# Editing a minibinder against a nuclear transport factor 2 family protein

The target was a nuclear transport factor 2 family protein from Actinomycetota.

Target sequence: MQLTDGDRIRGLLGTYCRLIDAGDFAGVGALMADAVLRAEDGTPLATGAAEVERLYAGLVRLHEDGTPGTQHVVANTAFAEPAADGSVVATSAYLVFQAVAAVPLQPIVTGTYVDTFAPDHGGIGWHFAERRFGVGRSGVLDHHLTIEL

Starting binder: MSREEAMAQARELVELIIGMSPEEIQRFLRDVAEAVRRKRRNGSSSSDNAGASPDALIYLALWFI

Computed backbone of the complex, before any changes:
């Protein structure tokens, strides 16, 4: 079986979900090493592996098992036509569920990722070039944040 | 506070914390959040604090989901 470019890009989306839900912030940084993360208005928030790792580790609360207690689901991915430079924009919905100690499984946030992927130099792989966070709807975030609101 | 003001405060927070270690980020934002809570309990409506609103802290958290 050969993977399509879409299969490979969806693999990167799934890798993000596995890394963040494992609390592997160094892994998230490495995944985003060539990327810019942006707010919904386009404002740059973080660039490259070190800034991404530090911001995730500073903001995302780890619980007793060393994870955020979350499960990210990325779905409904729509691909735009490739740009002239070979990059591809993918727009996805995200849903995040959380279960921690005395808190039963619940959705905590939904929203949108607008991701730009660039082809790897040599080979058939892809990498994140940009992630733009869309604000959606939030539930109870108190158990996900390192700060008390 | 308007959505635009809250997002602007959140962007300023990112600029302040971008070079900090995770532990420094956590301590800084804990202090900001406590200052915001203290002012709300005291009934102050002053905008002269350098701290963010509760809404700005929520945007900051949502941007790295």
């Amino acid at each position: 079986m050969q993977l399509t470019d879409g299969d490979r890009i969806r693999g990167l989306l799934g890798t993000y979900c596995r890394l963040i839900d494992a609390g592997d912030f160094a892994g998230v940084g490495a995944l985003m090493a060539d990327a810019v993360l942006r707010a919904e208005d386009g404002t740059p928030l973080a660039t490259g592996a070190a800034e991404v790792e530090r911001l995730y580790a500073g903001l995302v609360r780890l619980h007793e098992d060393g994870t955020p207690g979350t499960q990210h689901v990325v779905a409904n991915t729509a691909f735009a036509e490739p740009a002239a430079d070979g990059s591809v924009v993918a727009t996805s919905a995200y849903l995040v569920f959380q279960a921690v100690a005395a808190v039963p499984l619940q959705p905590i946030v939904t929203g949108t990722y607008v991701d730009t992927f660039a082809p790897d130099h040599g080979g058939i792989g892809w990498h994140f070039a940009e992630r733009r966070f869309g604000v959606g709807r939030s539930g109870v975030l108190d158990h996900h944040l390192t700060i008390e609101l | 506070m308007s959505r635009e003001e809250a997002m602007a405060q959140a962007r300023e927070l990112v600029e302040l914390i971008i070079g900090m270690s995770p532990e420094e980020i956590q301590r800084f934002l804990r202090d900001v959040a406590e200052a915001v809570r203290r002012k709300r309990r005291n009934g102050s409506s002053s905008s002269d604090n350098a701290g963010a609103s509760p809404d700005a802290l929520i945007y900051l958290a949502l941007w790295f989901i």

All structures and outcomes here are computational predictions, unconfirmed by experiment.

## Step 1: Trp63 to Phe

With binder Trp63 changed to Phe, affinity was estimated to be close to that of the starting design, which remained the parent. On helix 3, the tryptophan had rested against target Ala39 and Leu45 and donated a hydrogen bond to Glu40. Phenylalanine kept the packing without that bond, while the backbone of binder Ile65 gained one to target His72. The aromatic surface probably mattered more than the indole nitrogen.

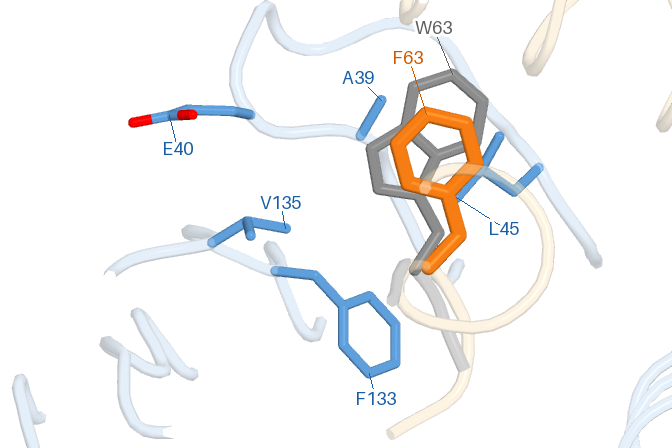
Trp63 to Phe near target Ala39, Glu40 and Leu45, with the old side chain gray, the new one orange and target residues blue. These views use one predicted model apiece and draw its polar contacts as dashes; the description keeps to bonds found in a majority of the models.

## Step 2: Leu57 to Lys

Changing binder Leu57 to Lys weakened the predicted interaction, and the edit was dropped. From helix 3, lysine still reached the leucine's partners, target Ile147 and Leu149, but a charged side chain presumably suited that hydrophobic pair less well. Binder Arg37 also lost its hydrogen bond to the backbone of target Glu148, and binder Leu62 lost touch with target Leu141.

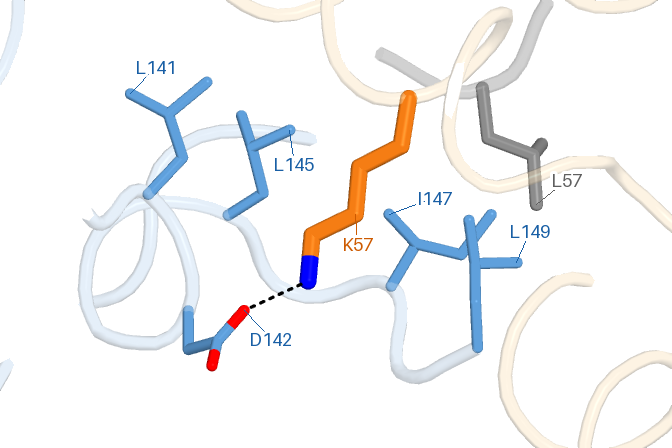
Leu57 to Lys beside target Leu145, Ile147 and Leu149.

## Step 3: Arg30 to His

When the binder carried Arg30 to His, its computed affinity held steady, and the parent stayed. Both side chains only grazed target Ile147 from helix 2, so there was apparently little to lose. Binder Leu62 came away from target Val109 at no evident cost.

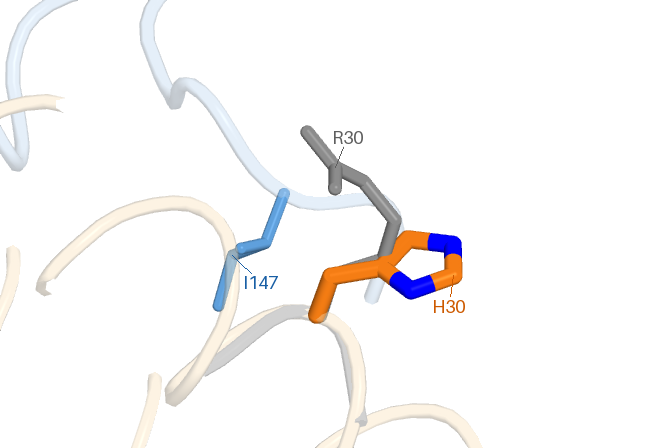
Arg30 to His with target Ile147.

## Step 4: Leu29 to Lys

The Leu29 to Lys variant had a far lower estimated affinity than the parent and was discarded. The binder's leucine, on helix 2, had leaned on target Ile147. With lysine there, the binder could not be placed reliably, leaving no new contacts to interpret. The cost of burying a charge at a hydrophobic contact is a plausible cause.

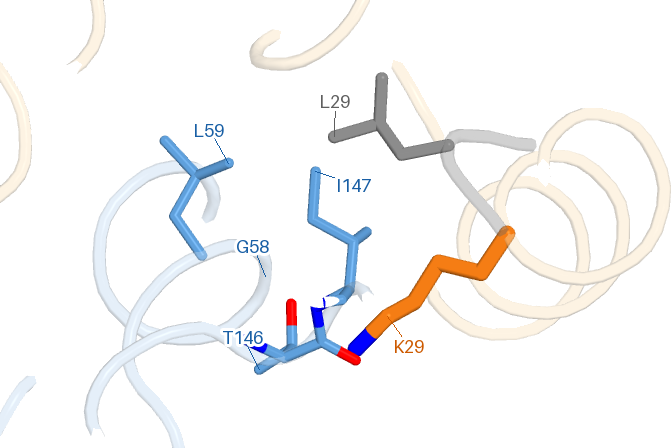
Leu29 to Lys, overlaid on the parent's pose, near target Gly58, Leu59, Thr146 and Ile147.

## Step 5: Met7 to Lys

In the Met7 to Lys variant, the modelled interaction was preserved, and the edit was not taken up. Methionine on binder helix 1 had lain against target Glu40. Lysine did the same and added a salt bridge, but binder Arg3 lost its own bridge to that glutamate. One ion pair seems simply to have replaced another.

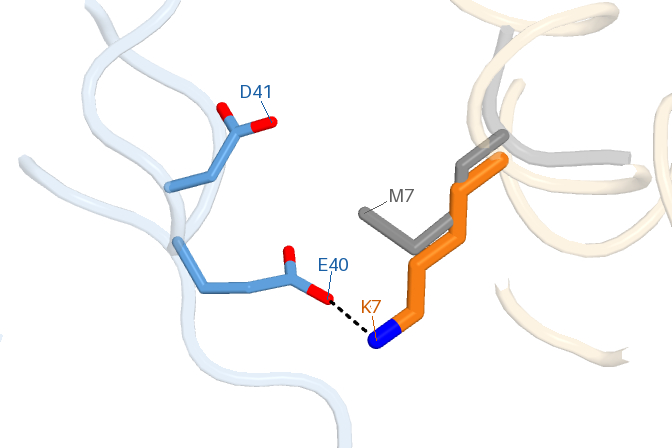
Met7 to Lys beside target Glu40 and Asp41.

## Step 6: Ile65 to Glu

With Ile65 changed to Glu, the binder's affinity was predicted to stay about level, so the parent was retained. This C-terminal isoleucine had nestled among target Tyr94, Val96, Val109 and His144, its backbone hydrogen-bonded to Tyr16 and Tyr113. Glutamate gave up only Val96 and added hydrogen bonds to target His72 and His144, while binder Leu62 picked up target Ser138. In this partly polar pocket, the new bonds may have just offset the cost of desolvating a carboxylate.

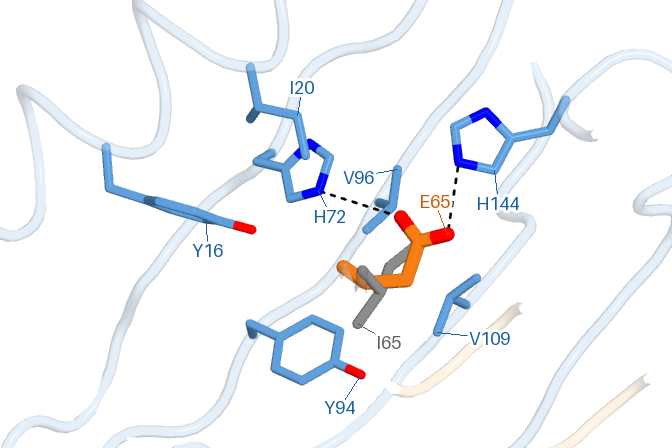
Ile65 to Glu among target Tyr16, His72, Tyr94, Val96, Val109 and His144.

## Step 7: Pro54 to Lys

The Pro54 to Lys variant had a higher estimated affinity and became the parent. Neither residue at this spot on binder helix 3 made a persistent contact with the target, so the contacts do not explain the gain. Replacing proline might have changed how the helix began, but that is conjecture.

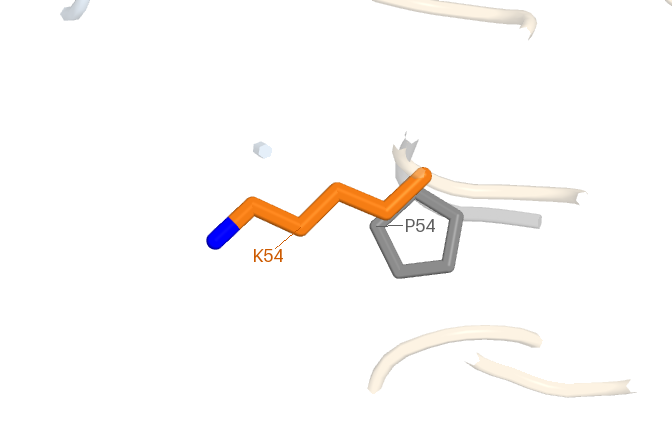
Pro54 to Lys, with no target residue near enough to draw.

## Step 8: Pro22 to Met

Changing binder Pro22 to Met greatly weakened the predicted interaction, and the edit was rejected. At the start of helix 2, proline had touched target Arg54 and Ala57, whereas methionine reached only Ala57. Further along, binder Gln26 lost target Thr146 and binder Leu29 gained target Leu59. Those shifts suggest that the longer side chain disturbed the seating of the helix.

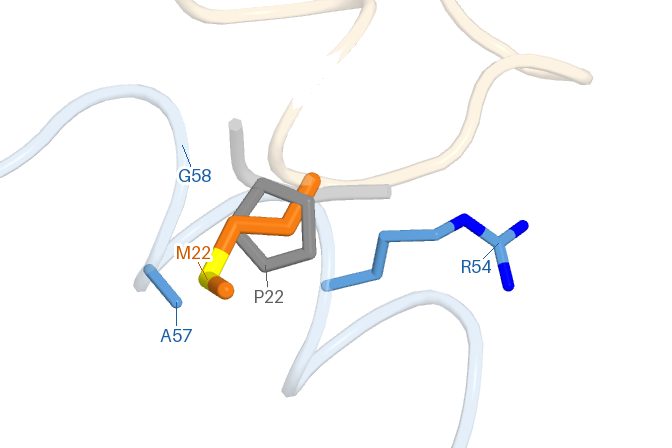
Pro22 to Met beside target Arg54, Ala57 and Gly58.

## Step 9: Phe64 to Leu

When the binder carried Phe64 to Leu, its computed affinity fell sharply, and the parent stayed. Just beyond helix 3, the ring had occupied a hydrophobic pocket formed by target Leu37, Leu45, Leu55, Tyr56 and Leu59. Leucine reached all but Leu37. Next door, binder Ile65 lost target Val96 and gained a backbone hydrogen bond to target His72. Since most contacts survived, the penalty probably reflected poorer filling of the pocket by a smaller, nonaromatic side chain.

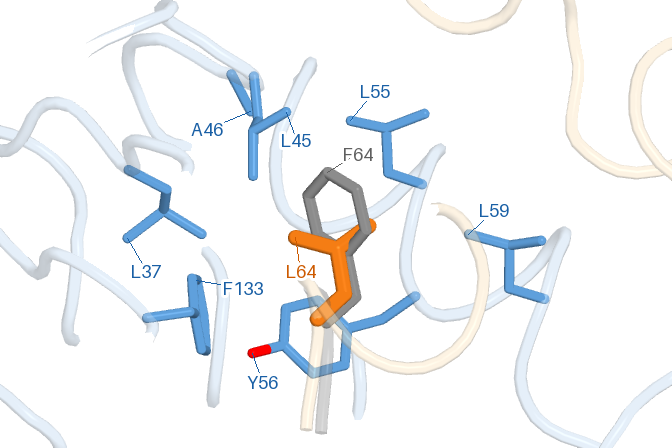
Phe64 to Leu among target Leu37, Leu45, Leu55, Tyr56 and Leu59.

## Step 10: Ile25 to Met

The estimated affinity of the Ile25 to Met variant was close to the parent's, and the edit was left behind. On binder helix 2, methionine kept the isoleucine's contacts with target Leu55 and Gly58 and added Arg54, while binder Leu62 lost target Leu141. This face of the target helix appeared to accept either hydrophobic shape.

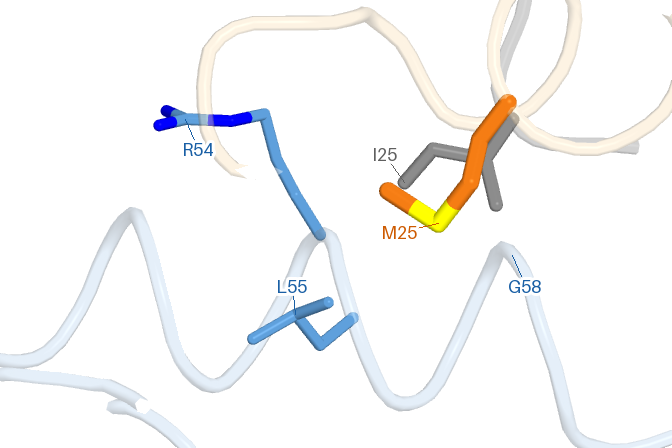
Ile25 to Met against target Arg54, Leu55 and Gly58.

## Step 11: Arg30 to His

Arg30 to His, now made in the binder carrying Lys54, again preserved the modelled interaction and was not kept. Histidine, like arginine, merely brushed target Ile147. Binder Arg37 gained a salt bridge to target Glu148, while binder Tyr59 and Leu62 parted from target Val135 and Leu141, respectively. These changes may have cancelled out or counted for little.

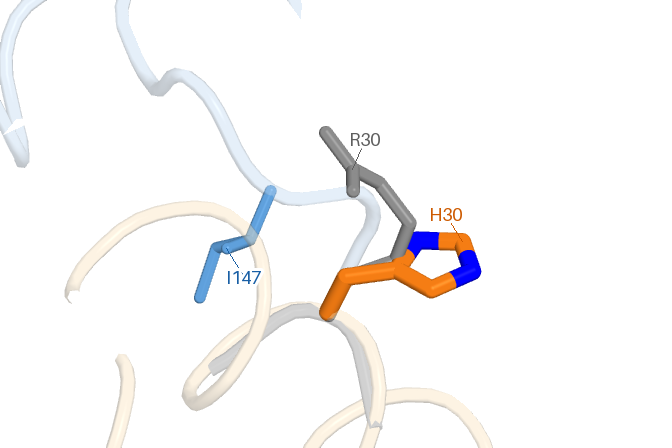
Arg30 to His next to target Ile147.

## Step 12: Gln26 to Leu and Tyr59 to Asn

With both Gln26 to Leu and Tyr59 to Asn, the binder's predicted affinity dropped steeply, and the pair was discarded. Gln26, on binder helix 2, had hydrogen-bonded to the backbone of target Ala57 and touched Gly58 and Thr146. Tyr59, on binder helix 3, had covered target Val135. The variant had no dependable placement on the target. A leucine side chain cannot make that hydrogen bond, and asparagine offers little hydrophobic surface, so either edit could have been responsible.

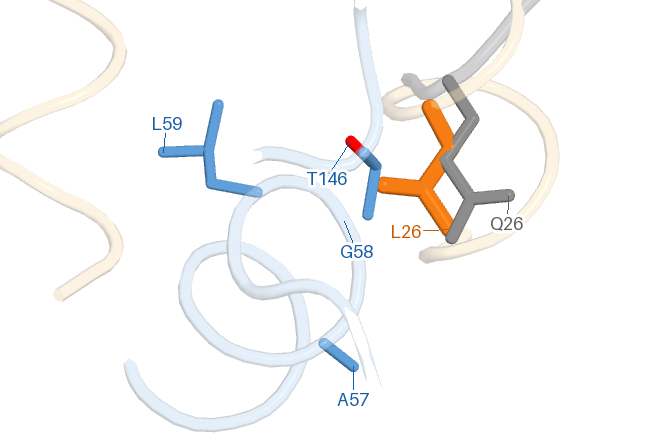
Gln26 to Leu, overlaid on the parent's pose, near target Ala57, Gly58 and Thr146.

## Step 13: Leu29 to Tyr and Phe64 to Glu

The variant combining Leu29 to Tyr with Phe64 to Glu was estimated to bind far more weakly than the parent and was dropped. Binder Leu29 had contacted target Ile147, and binder Phe64 had filled the leucine-rich pocket, but where the variant sat was uncertain. A carboxylate would be a poor match for that pocket, although its effect could not be separated from that of the bulkier tyrosine.

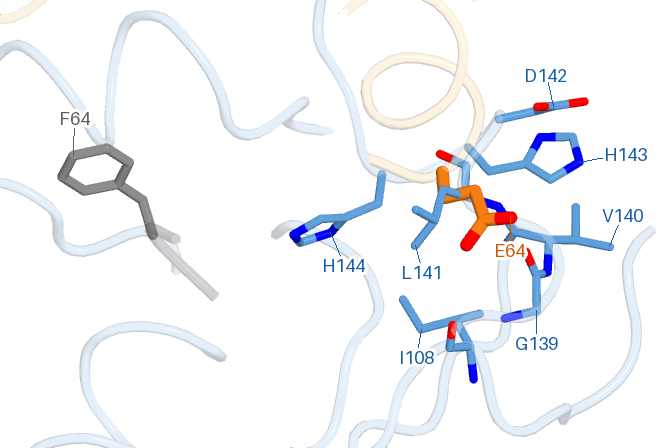
Phe64 to Glu, with the variant overlaid on the parent's pose, shown with target Ile108 and Gly139 through His144.

## Step 14: Pro22 to Ala and Ile65 to Gln

Together, Pro22 to Ala and Ile65 to Gln strengthened the predicted interaction, and both joined Lys54 in the new parent. Binder Gln65 kept the backbone hydrogen bonds to target Tyr16 and Tyr113 and the packing against Tyr94 and Val109. It lost target Val96 but bonded to His144 through its side chain and to His72 through its backbone. A neutral amide may satisfy this pocket without the cost of burying a charge.

Binder Ala22 touched only target Ala57, just as methionine had, so losing target Arg54 probably did not by itself explain step 8. Along helix 2, binder Ile25 picked up target Arg54, binder Leu29 moved from target Ile147 to Leu59, and binder Arg30 settled against target Ile147. Binder Tyr59 and Leu62 lost target Val135 and Leu141, respectively. Neither edit was tested alone, so the gain belongs to the pair.

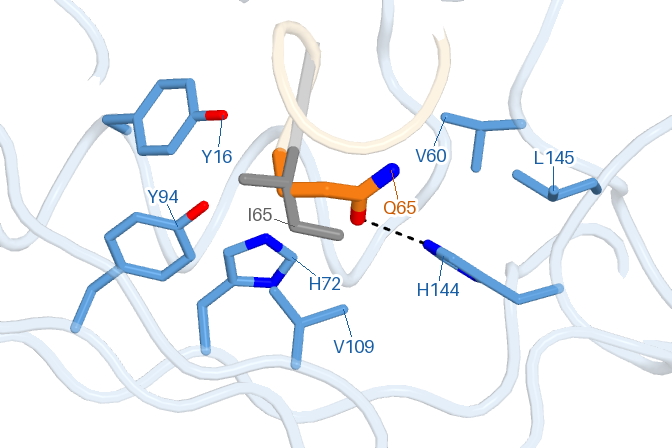
Ile65 to Gln among target Tyr16, His72, Tyr94, Val109 and His144.

## Step 15: Gln26 to Arg and Phe64 to Lys

When the binder carried Gln26 to Arg and Phe64 to Lys, its computed affinity fell a long way, and neither edit was kept. No trustworthy pose emerged. The edits replaced both the glutamine bonded to target Ala57 and the ring lying against target Leu45, Leu55, Tyr56 and Leu59. The result fitted the earlier losses on replacing binder Phe64, though the arginine may also have contributed.

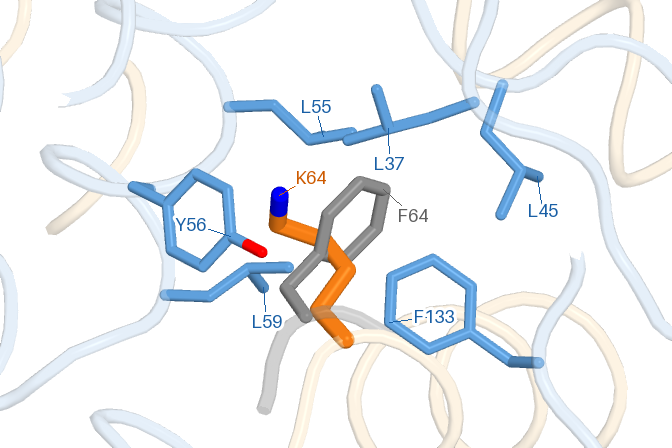
Phe64 to Lys with target Leu37, Leu45, Leu55, Tyr56 and Leu59.

## Step 16: Arg30 to Asp and Gln65 to Arg

With Arg30 to Asp and Gln65 to Arg, estimated affinity was far below the parent's, and the pair was rejected. By now, binder Arg30 lay against target Ile147 and hydrogen-bonded to the backbone of Thr146, whereas the shorter aspartate only skimmed target Arg61 and Thr146. Binder Arg65 kept the bonds to target Tyr16, Tyr113 and His144 but lost His72 and Val109. Binder Arg37 and Lys54 also lost contacts they had acquired with target Leu149. A looser hold on the target's tail, crowding in the terminal pocket, or both could account for the drop.

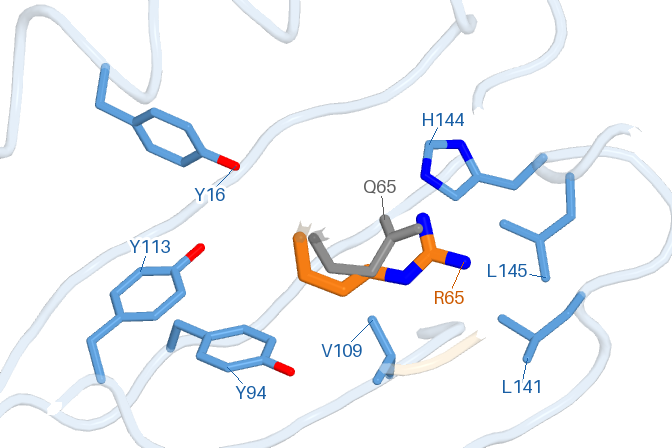
Gln65 to Arg among target Tyr16, Tyr94, Val109, Tyr113 and His144.

## Step 17: Val14 to Asn

Changing binder Val14 to Asn strengthened the modelled interaction, and the edit was kept. Valine, on helix 1, had simply rested on target Leu45. Asparagine held that contact and added a hydrogen bond to the same residue's backbone, plausibly satisfying an exposed polar group on the strand. On helix 3, binder Ile58 gained target Leu149, and binder Tyr59 and Leu62 gained target Val135. Binder Leu60 lost target Leu59, and binder Gln65 lost target Val109, so the benefit may have involved repacking as well as the new bond.

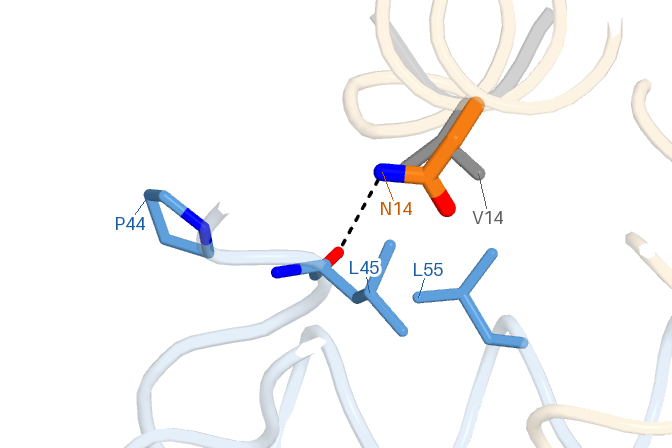
Val14 to Asn beside target Pro44, Leu45 and Leu55.

## The resulting design

The best design carried Val14 to Asn, Pro22 to Ala, Pro54 to Lys and Ile65 to Gln. It was predicted to bind far better than the starting binder, with a confidently modelled interface.

Final binder: MSREEAMAQARELNELIIGMSAEEIQRFLRDVAEAVRRKRRNGSSSSDNAGASKDALIYLALWFQ

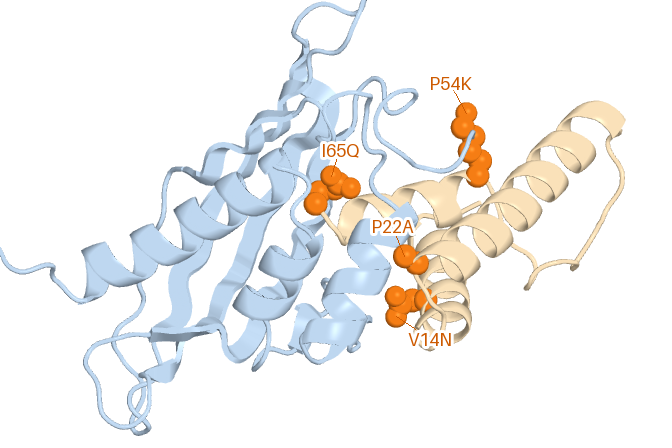
The final complex, with the target pale blue, the binder pale orange and side chains that differ from the start as orange spheres.

## What this target wants from a binder

The predictions favored a hydrophobic core built on binder Phe64, in the pocket lined by target Leu45, Leu55, Tyr56 and Leu59, where even leucine was a poor substitute. They also favored leucine over lysine at binder positions 29 and 57, facing target Leu59, Ile147 and Leu149. There was more latitude at binder position 63, which took Trp or Phe, and at 25, which took Ile or Met.

Around that core, the favored design used neutral amides for hydrogen bonding: binder Asn14 and Gln26 to the target backbone, and Gln65 in the terminal pocket of tyrosines and histidines. Of these, only Asn14 was shown to help by itself, and position 65 also tolerated Ile or Glu. Lysine was preferred to proline at binder position 54, for unclear reasons, and a compact Pro or Ala suited position 22.

The predictions argued against shrinking binder Phe64, putting charges into the hydrophobic contacts, or placing a long side chain such as methionine at position 22. Replacing binder Gln26 or Tyr59, or introducing Tyr29, Asp30 or Arg65, also deserves caution, although that evidence came only from paired edits.